# Mutating a minibinder against gamma-glutamylcyclotransferase

The surface covered by the binder was a patch of loops, helices and strands on gamma-glutamylcyclotransferase from Thermococcus, where aliphatic and aromatic side chains lay among a few polar and acidic ones. All structures and binding effects described here came from computation rather than experiment.

Target sequence: MVMKIAVYSTLRKGKPLHGYLRDGKFLGEEWIEGYDLYVDVLPYAVKGKRRLKVEVYEVSRETFEEINHMEVNAGYKPVEVDTRFDRTILWKWGA

Starting minibinder, 93 residues: SSPRDRRRGREIEREARRIAREIERRRVVSRRILRELREMLEGLRRLKRRGAISRRLKRVVKNLLKELLANVDHPPALVLVIVNVSAVLGPDR

Computed backbone of the complex, before any changes:
């Protein structure tokens, strides 16, 4: 089973944690609605009124679970978003 | 916060400034520095649970994180520590 994920920060192409997507297939870039992006030390998304540019990947369930464990431990929360690639998971700031 | 919490916060501030100066000169995060950052993370977690992270401590540590991002290569282990420390400190919202 494969999962679709949307990434906007350290998991993006060329960013330090991109290796977490090792078996992933890049599907494309997308704007998603309803999220504001803030940059403090690192970028983080919160639910809001703007749109957020993301890279969408298709990953194995195993890869998804590793990313989710890392993101949840870092205080992010997985949410479903709509993309042109159908149901996709984004990690927003958990607060 | 308690005097013990304030003393612990000052220790972390000093450690953060020392590490920042070291990476500014050397431009590398050694295995020792990475261990010290992980210890700092645990100290910050403890202070967070007690509501004892002062605004000054938060600023000093965030400045260290920005120096790390600007001045050294970013292997995954370092980035994970930066992400976790940033999460403990919270956004400036």
């Amino acid at each position: 089973m494969v999962m679709k994920i949307a990434v906007y920060s350290t998991l993006r192409k060329g960013k330090p944690l991109h290796g977490y997507l090792r078996d992933g297939k890049f599907l494309g870039e997308e704007w998603i609605e309803g999220y504001d992006l803030y940059v403090d030390v690192l970028p983080y998304a919160v639910k809001g009124k703007r749109r957020l540019k993301v890279e969408v990947y298709e990953v194995s369930r195993e890869t998804f679970e590793e990313i989710n464990h890392m993101e949840v431990n870092a205080g992010y929360k997985p949410v479903e978003v709509d993309t042109r690639f159908d149901r996709t998971i984004l990690w927003k700031w958990g607060a | 916060s308690s005097p013990r919490d304030r003393r612990r916060g000052r220790e972390i501030e000093r450690e953060a400034r020392r590490i920042a100066r070291e990476i500014e000169r050397r431009r590398v995060v050694s295995r020792r520095i990475l261990r010290e950052l992980r210890e700092m993370l645990e100290g910050l977690r403890r202070l967070k649970r007690r509501g004892a992270i002062s605004r000054r401590l938060k600023r000093v540590v965030k400045n260290l994180l920005k120096e790390l991002l600007a001045n050294v290569d970013h292997p995954p282990a370092l980035v994970l520590v930066i992400v976790n420390v940033s999460a403990v400190l919270g956004p400036d919202r």

In the starting model, the binder's helix 3 lay against target D40 and V41. Helix 4 covered target T10, P16, L17, L42, M70, A74 and W93, and P91 in the binder's tail rested on target Y44 and W93. Each variant was compared with the parent sequence, the best design up to that point, and its mutations were carried forward only if it improved on that parent.

## 1. L68E

The predicted effect of L68E was negative. Binder L68, in helix 3, had no steady contact with the target, yet the variant could not be placed reliably. The leucine may have supported the binder's own core, where a charged glutamate would be costly.

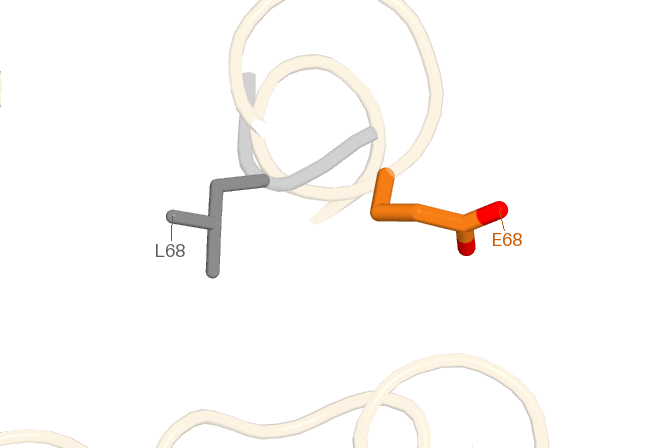
L68E is overlaid on the earlier design's pose, with the old side chain gray and the new one orange; target residues, blue in these close-ups, are too distant to appear. Here and below, any dashes link polar atoms that lie close in one sampled model; the text goes by what most predictions agree on, which may be fewer bonds.

## 2. D92R

D92R was predicted to be neutral. In the binder's tail, D92 sat near the like charge of target D40. Arginine removed that pairing and made a backbone hydrogen bond to target Y44, but these apparent gains brought no clear benefit, perhaps because a tail can move to ease repulsion.

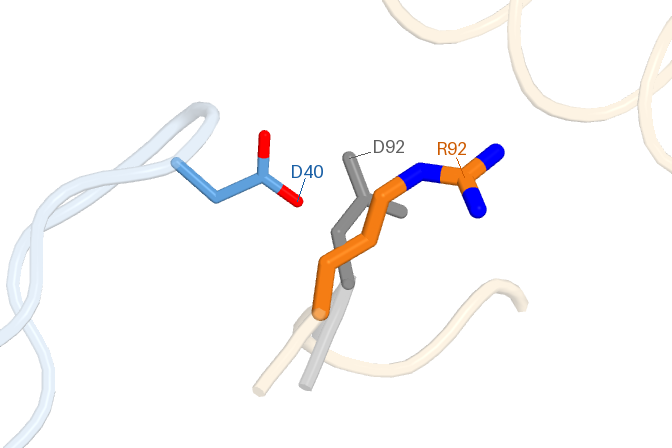
D92R is shown with target D40.

## 3. K66R+L69V+D92Y

Together, K66R+L69V+D92Y had a negative predicted effect, and the binding pose became uncertain. In the parent, helix 3 residue K66 had grazed target D40, L69 had rested on target V41, and tail residue D92 had been near D40. Shortening the leucine could have loosened the hydrophobic packing, but the three mutations could not be separated.

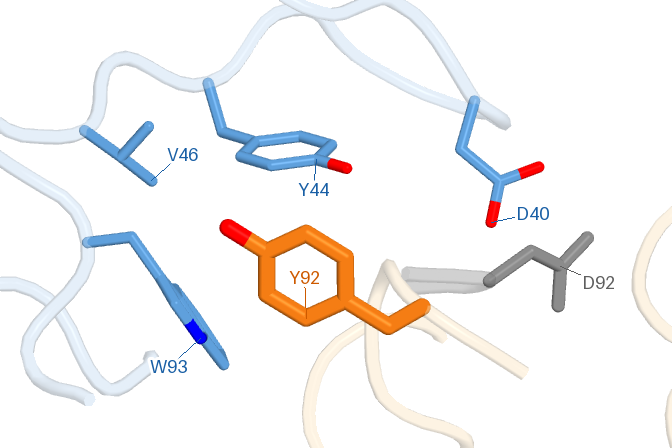
D92Y is shown with target D40, Y44, V46 and W93.

## 4. V83K

V83K had a strongly positive predicted effect. Valine at this helix 4 position reached only target L42. Lysine kept that contact, extended along target L17, M70 and A74, and formed a salt bridge with target E71. The site appeared to suit both parts of lysine: a long hydrocarbon stem for the nonpolar surface and a positive tip for the acid. This variant became the parent sequence.

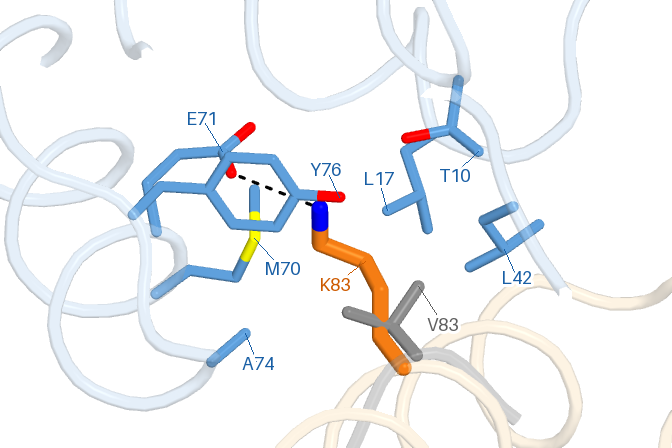
V83K is shown with target T10, L17, L42, M70, E71, A74 and Y76.

## 5. K66R+H74Q+V79I

For K66R+H74Q+V79I, the predicted effect was positive. Where binder K66 had only brushed target D40, arginine formed a salt bridge and a hydrogen bond to its backbone, as a guanidinium group is well equipped to do. Binder loop residue 74 largely withdrew from target P16, while I79 in helix 4 covered target T10, P16 and L17 just as valine had. The arginine was a plausible source of the gain, although it was not tested alone. All three mutations entered the parent sequence.

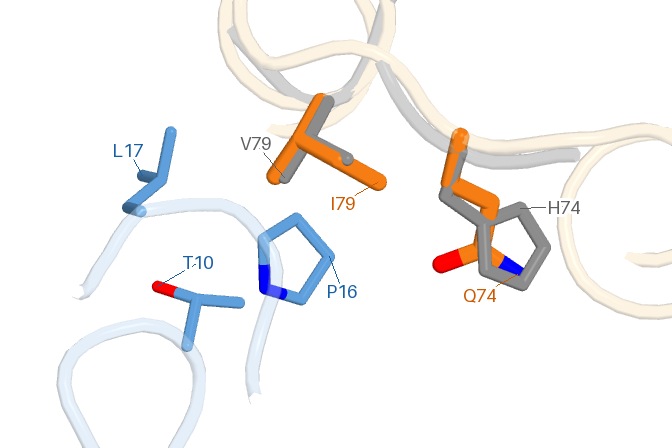
V79I and H74Q are shown with target T10, P16 and L17.

## 6. I79V

Reverting with I79V made no appreciable difference to predicted binding. Either branched side chain covered target T10, P16 and L17, although binder I82 lost its contact with target L42. The preceding gain therefore probably came from K66R, H74Q or both. The parent retained I79.

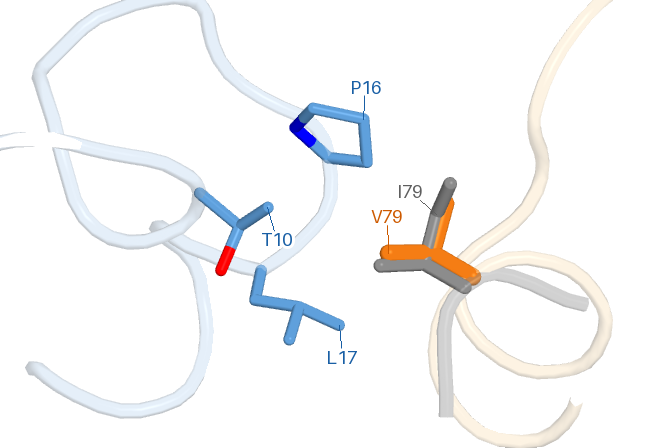
I79V is shown with target T10, P16 and L17.

## 7. L80P+K83V+N84V

A large negative effect was predicted for L80P+K83V+N84V, and no dependable pose emerged. In the parent's helix 4, L80 had lain against target L17, Y20 and M70, K83 had paired with target E71, and N84 had skimmed target N73 and A74. The variant undid the favorable lysine and added a proline, which tends to disrupt helices. Either could have contributed, as could N84V.

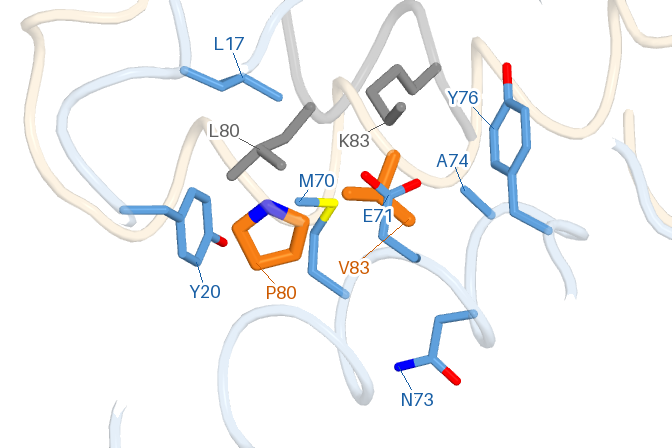
K83V and L80P are shown with target L17, Y20, M70, E71, N73, A74 and Y76.

## 8. L69W

The predicted effect of L69W was strongly negative. Binder L69 fitted against target V41 and L42, whereas tryptophan left V41 and touched P16 and L42. Binder L80, K83 and S86 also lost contacts with target Y20, L17 and V41, respectively. Changes so widely spread suggested that the bulky ring had shifted the binder on the surface.

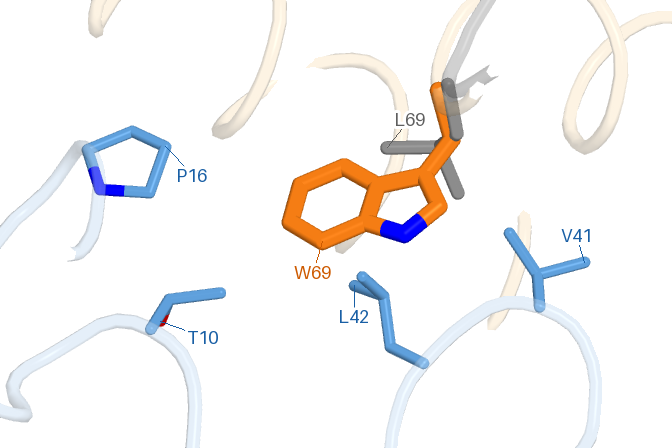
L69W is shown with target T10, P16, V41 and L42.

## 9. V28R

V28R proved neutral in the prediction. This binder loop position made no steady target contact as either valine or arginine, so the added charge apparently had no partner to attract or repel.

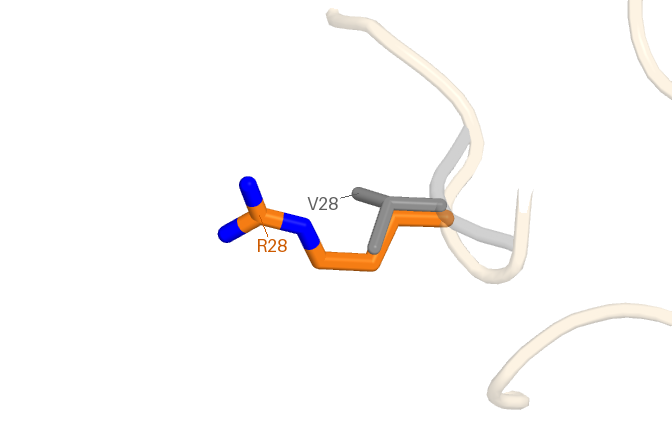
V28R is shown with no target residue near enough to draw.

## 10. R93S

R93S left predicted binding essentially unchanged. Neither arginine nor serine at the binder's C terminus engaged the target consistently, suggesting that the long, charged side chain was dispensable there.

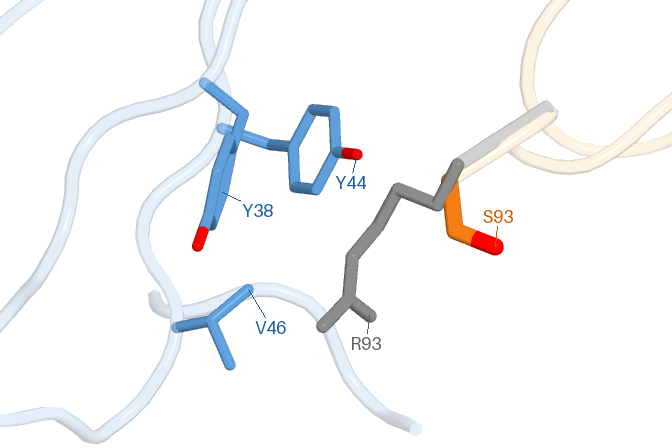
R93S is shown with target Y38, Y44 and V46.

## 11. L65P

With L65P, the predicted effect was negative. Both leucine and proline contacted target V41 from helix 3. Proline, however, has less reach and lacks the backbone NH used in helical hydrogen bonding, so poorer packing or a strained helix could have accounted for the loss.

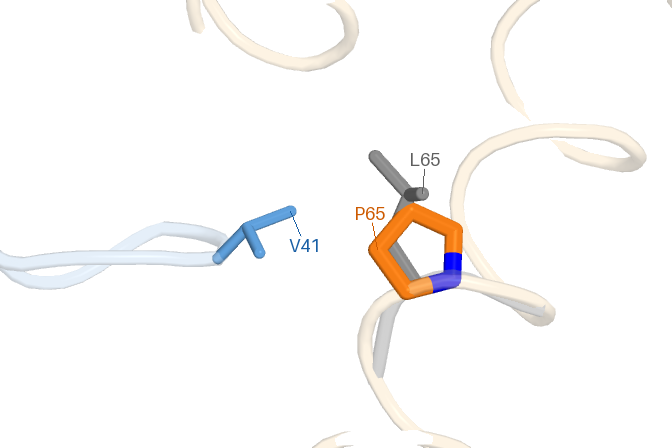
L65P is shown with target V41.

## 12. I82Y

I82Y had a sharply negative predicted effect, leaving the binder's placement unresolved. In the parent, I82 of helix 4 lay against target L42. That contact had disappeared harmlessly in variant 6, so the likelier difficulty was accommodating tyrosine's large ring and polar hydroxyl.

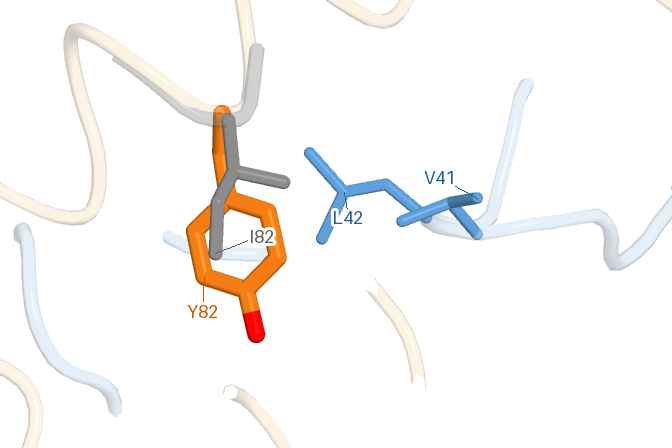
I82Y is shown with target V41 and L42.

## 13. K62S

The prediction for K62S was a negative effect. Binder K62, in helix 3, lay along target D40 and V41 and formed a salt bridge with D40. Short, uncharged serine kept only a glancing contact with V41, and binder S86 lost its own contact with that residue. A new backbone hydrogen bond between binder D92 and target D40 apparently did not make up for the lysine.

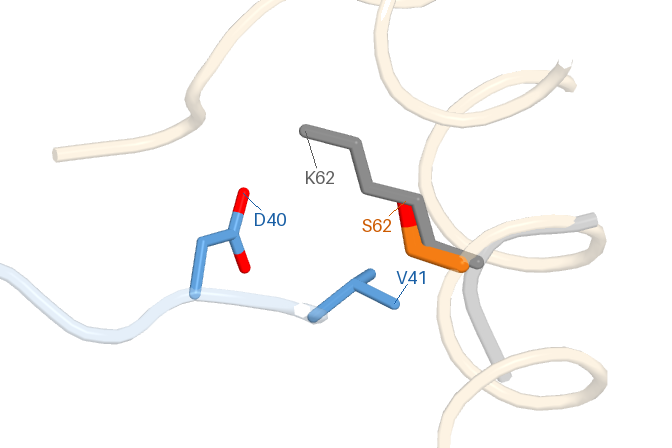
K62S is shown with target D40 and V41.

## 14. L65T+I82G+R93Y

The combination L65T+I82G+R93Y was strongly negative in its predicted effect and gave no trustworthy pose. Binder L65 and I82 had covered the adjacent target residues V41 and L42, while R93 had no steady partner. Removing hydrophobic bulk from both helices was a reasonable explanation, though no single mutation could be blamed.

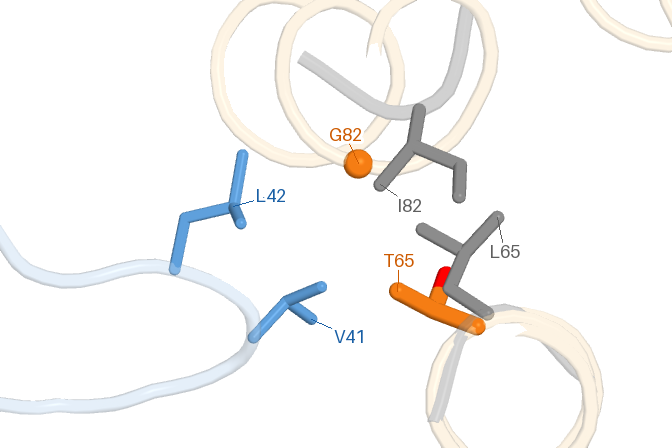
I82G and L65T are overlaid on the earlier design's pose, with target V41 and L42.

## 15. L65V

L65V produced a large negative predicted effect. Valine still touched target V41, but binder S86 lost contact with V41 and binder L80 with target Y20. Taken with L65P, this suggested that position 65 needed leucine's reach and helical preference, beyond simply being nonpolar. The contacts did not explain why valine fared worse than proline.

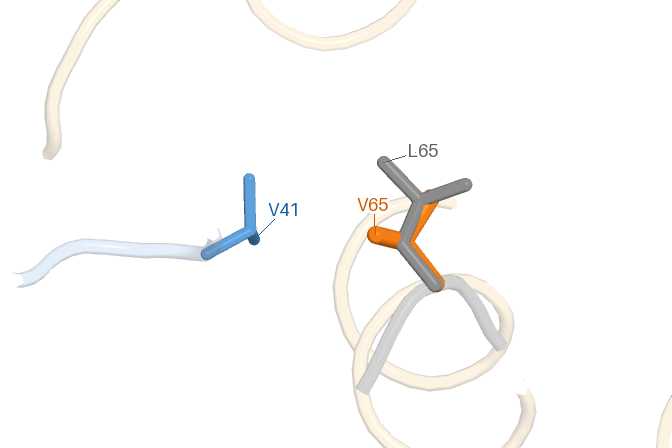
L65V is shown with target V41.

## 16. N84F

For N84F, the predicted effect was heavily negative. Binder N84 had made light contact with target N73 and A74, and phenylalanine found no steady partner. Nearby in helix 4, L80 came away from target L17 and Y20, and K83 from L17. The ring may have altered how the helix sat, although no direct contact showed how.

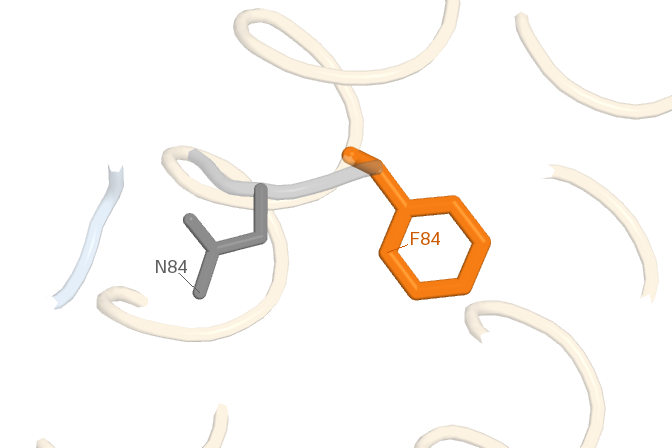
N84F is shown with the old binder overlaid on the new pose and no target residue within drawing distance.

## 17. S86A

The predicted effect of S86A was negligible. Alanine in helix 4 met target V41 as serine had, suggesting that the hydroxyl was unnecessary. Binder L80 lost contact with target Y20 here too, so that loss alone was unlikely to explain variants 8, 15 and 16.

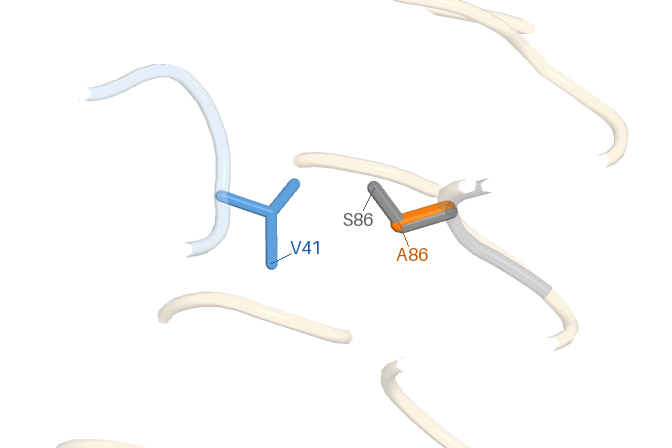
S86A is shown with target V41.

## 18. K83G+N84M+D92E

K83G+N84M+D92E gave a negative predicted effect. Glycine at binder position 83 lost the salt bridge to target E71 and most of lysine's packing, only grazing target L42 and A74. Binder M84 settled against target N73, E92 brushed target D40, and S86 left target V41. Loss of the lysine was the likeliest cause in view of variant 4, but it was not isolated.

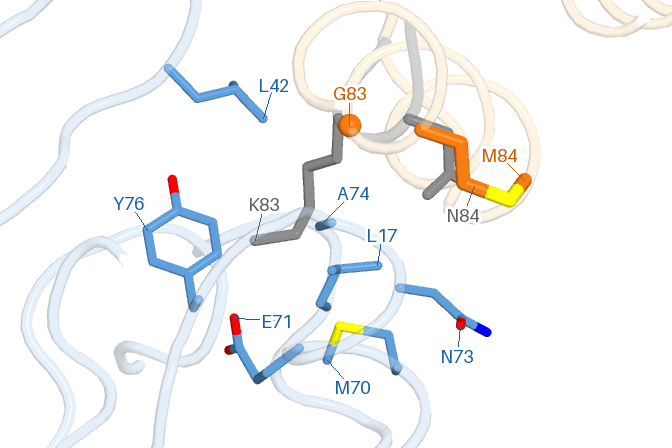
K83G and N84M are shown with target L17, L42, M70, E71, N73, A74 and Y76.

## 19. A87G

A positive effect was predicted for A87G. Alanine in helix 4 had pressed against target A74, while glycine only skimmed A74 and W93. Binder K83 gained contact with target Y76 and gave up L17, and binder I82 left target L42. Removing the methyl group may have let the helix settle differently and brought the lysine to the tyrosine ring. This variant became the parent sequence.

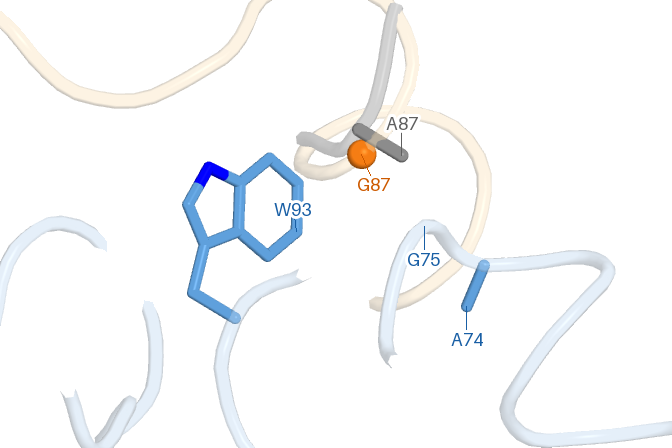
A87G is shown with target A74, G75 and W93.

## What the predictions favor for this target

The best design carried K66R+H74Q+V79I+V83K+A87G. Its predicted binding was far better than that of the starting design, and its interface was modelled with confidence.

Final sequence: SSPRDRRRGREIEREARRIAREIERRRVVSRRILRELREMLEGLRRLKRRGAISRRLKRVVKNLLRELLANVDQPPALILVIKNVSGVLGPDR

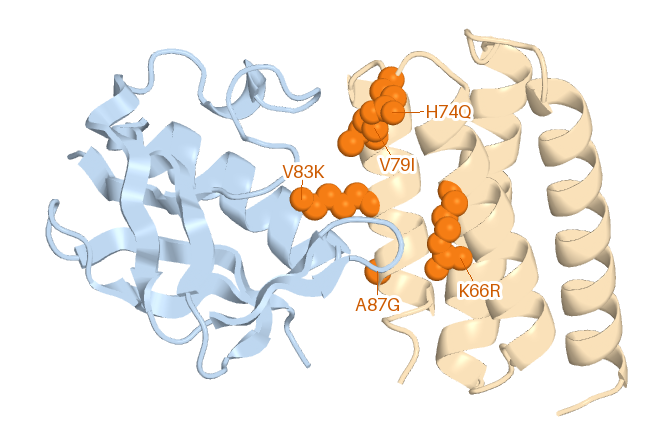
The final complex is shown with the target pale blue, the binder pale orange and side chains that differ from the start as orange spheres.

The predictions favored a closely fitted hydrophobic center flanked by positive charges. Binder K83 gave the clearest gain, laying its stem across target L42, M70, A74 and Y76 and pairing with E71. On helix 3, binder K62 and R66 paired with target D40, with more direct evidence for the lysine.

Between these charges, target V41 and L42 were best served by leucines at binder positions 65 and 69, with serine or alanine at 86. Isoleucine or valine at 79 suited target T10, P16 and L17, and glycine was preferred to alanine at 87. Binder L80 covered target L17, Y20 and M70, and P91 covered Y44 and W93, though neither was mutated alone.

The models argued against large aromatic rings at binder positions 69, 82 and 84, valine or proline at 65, serine at 62 and glutamate at 68. Single substitutions at 28, 92 and 93 made little predicted difference.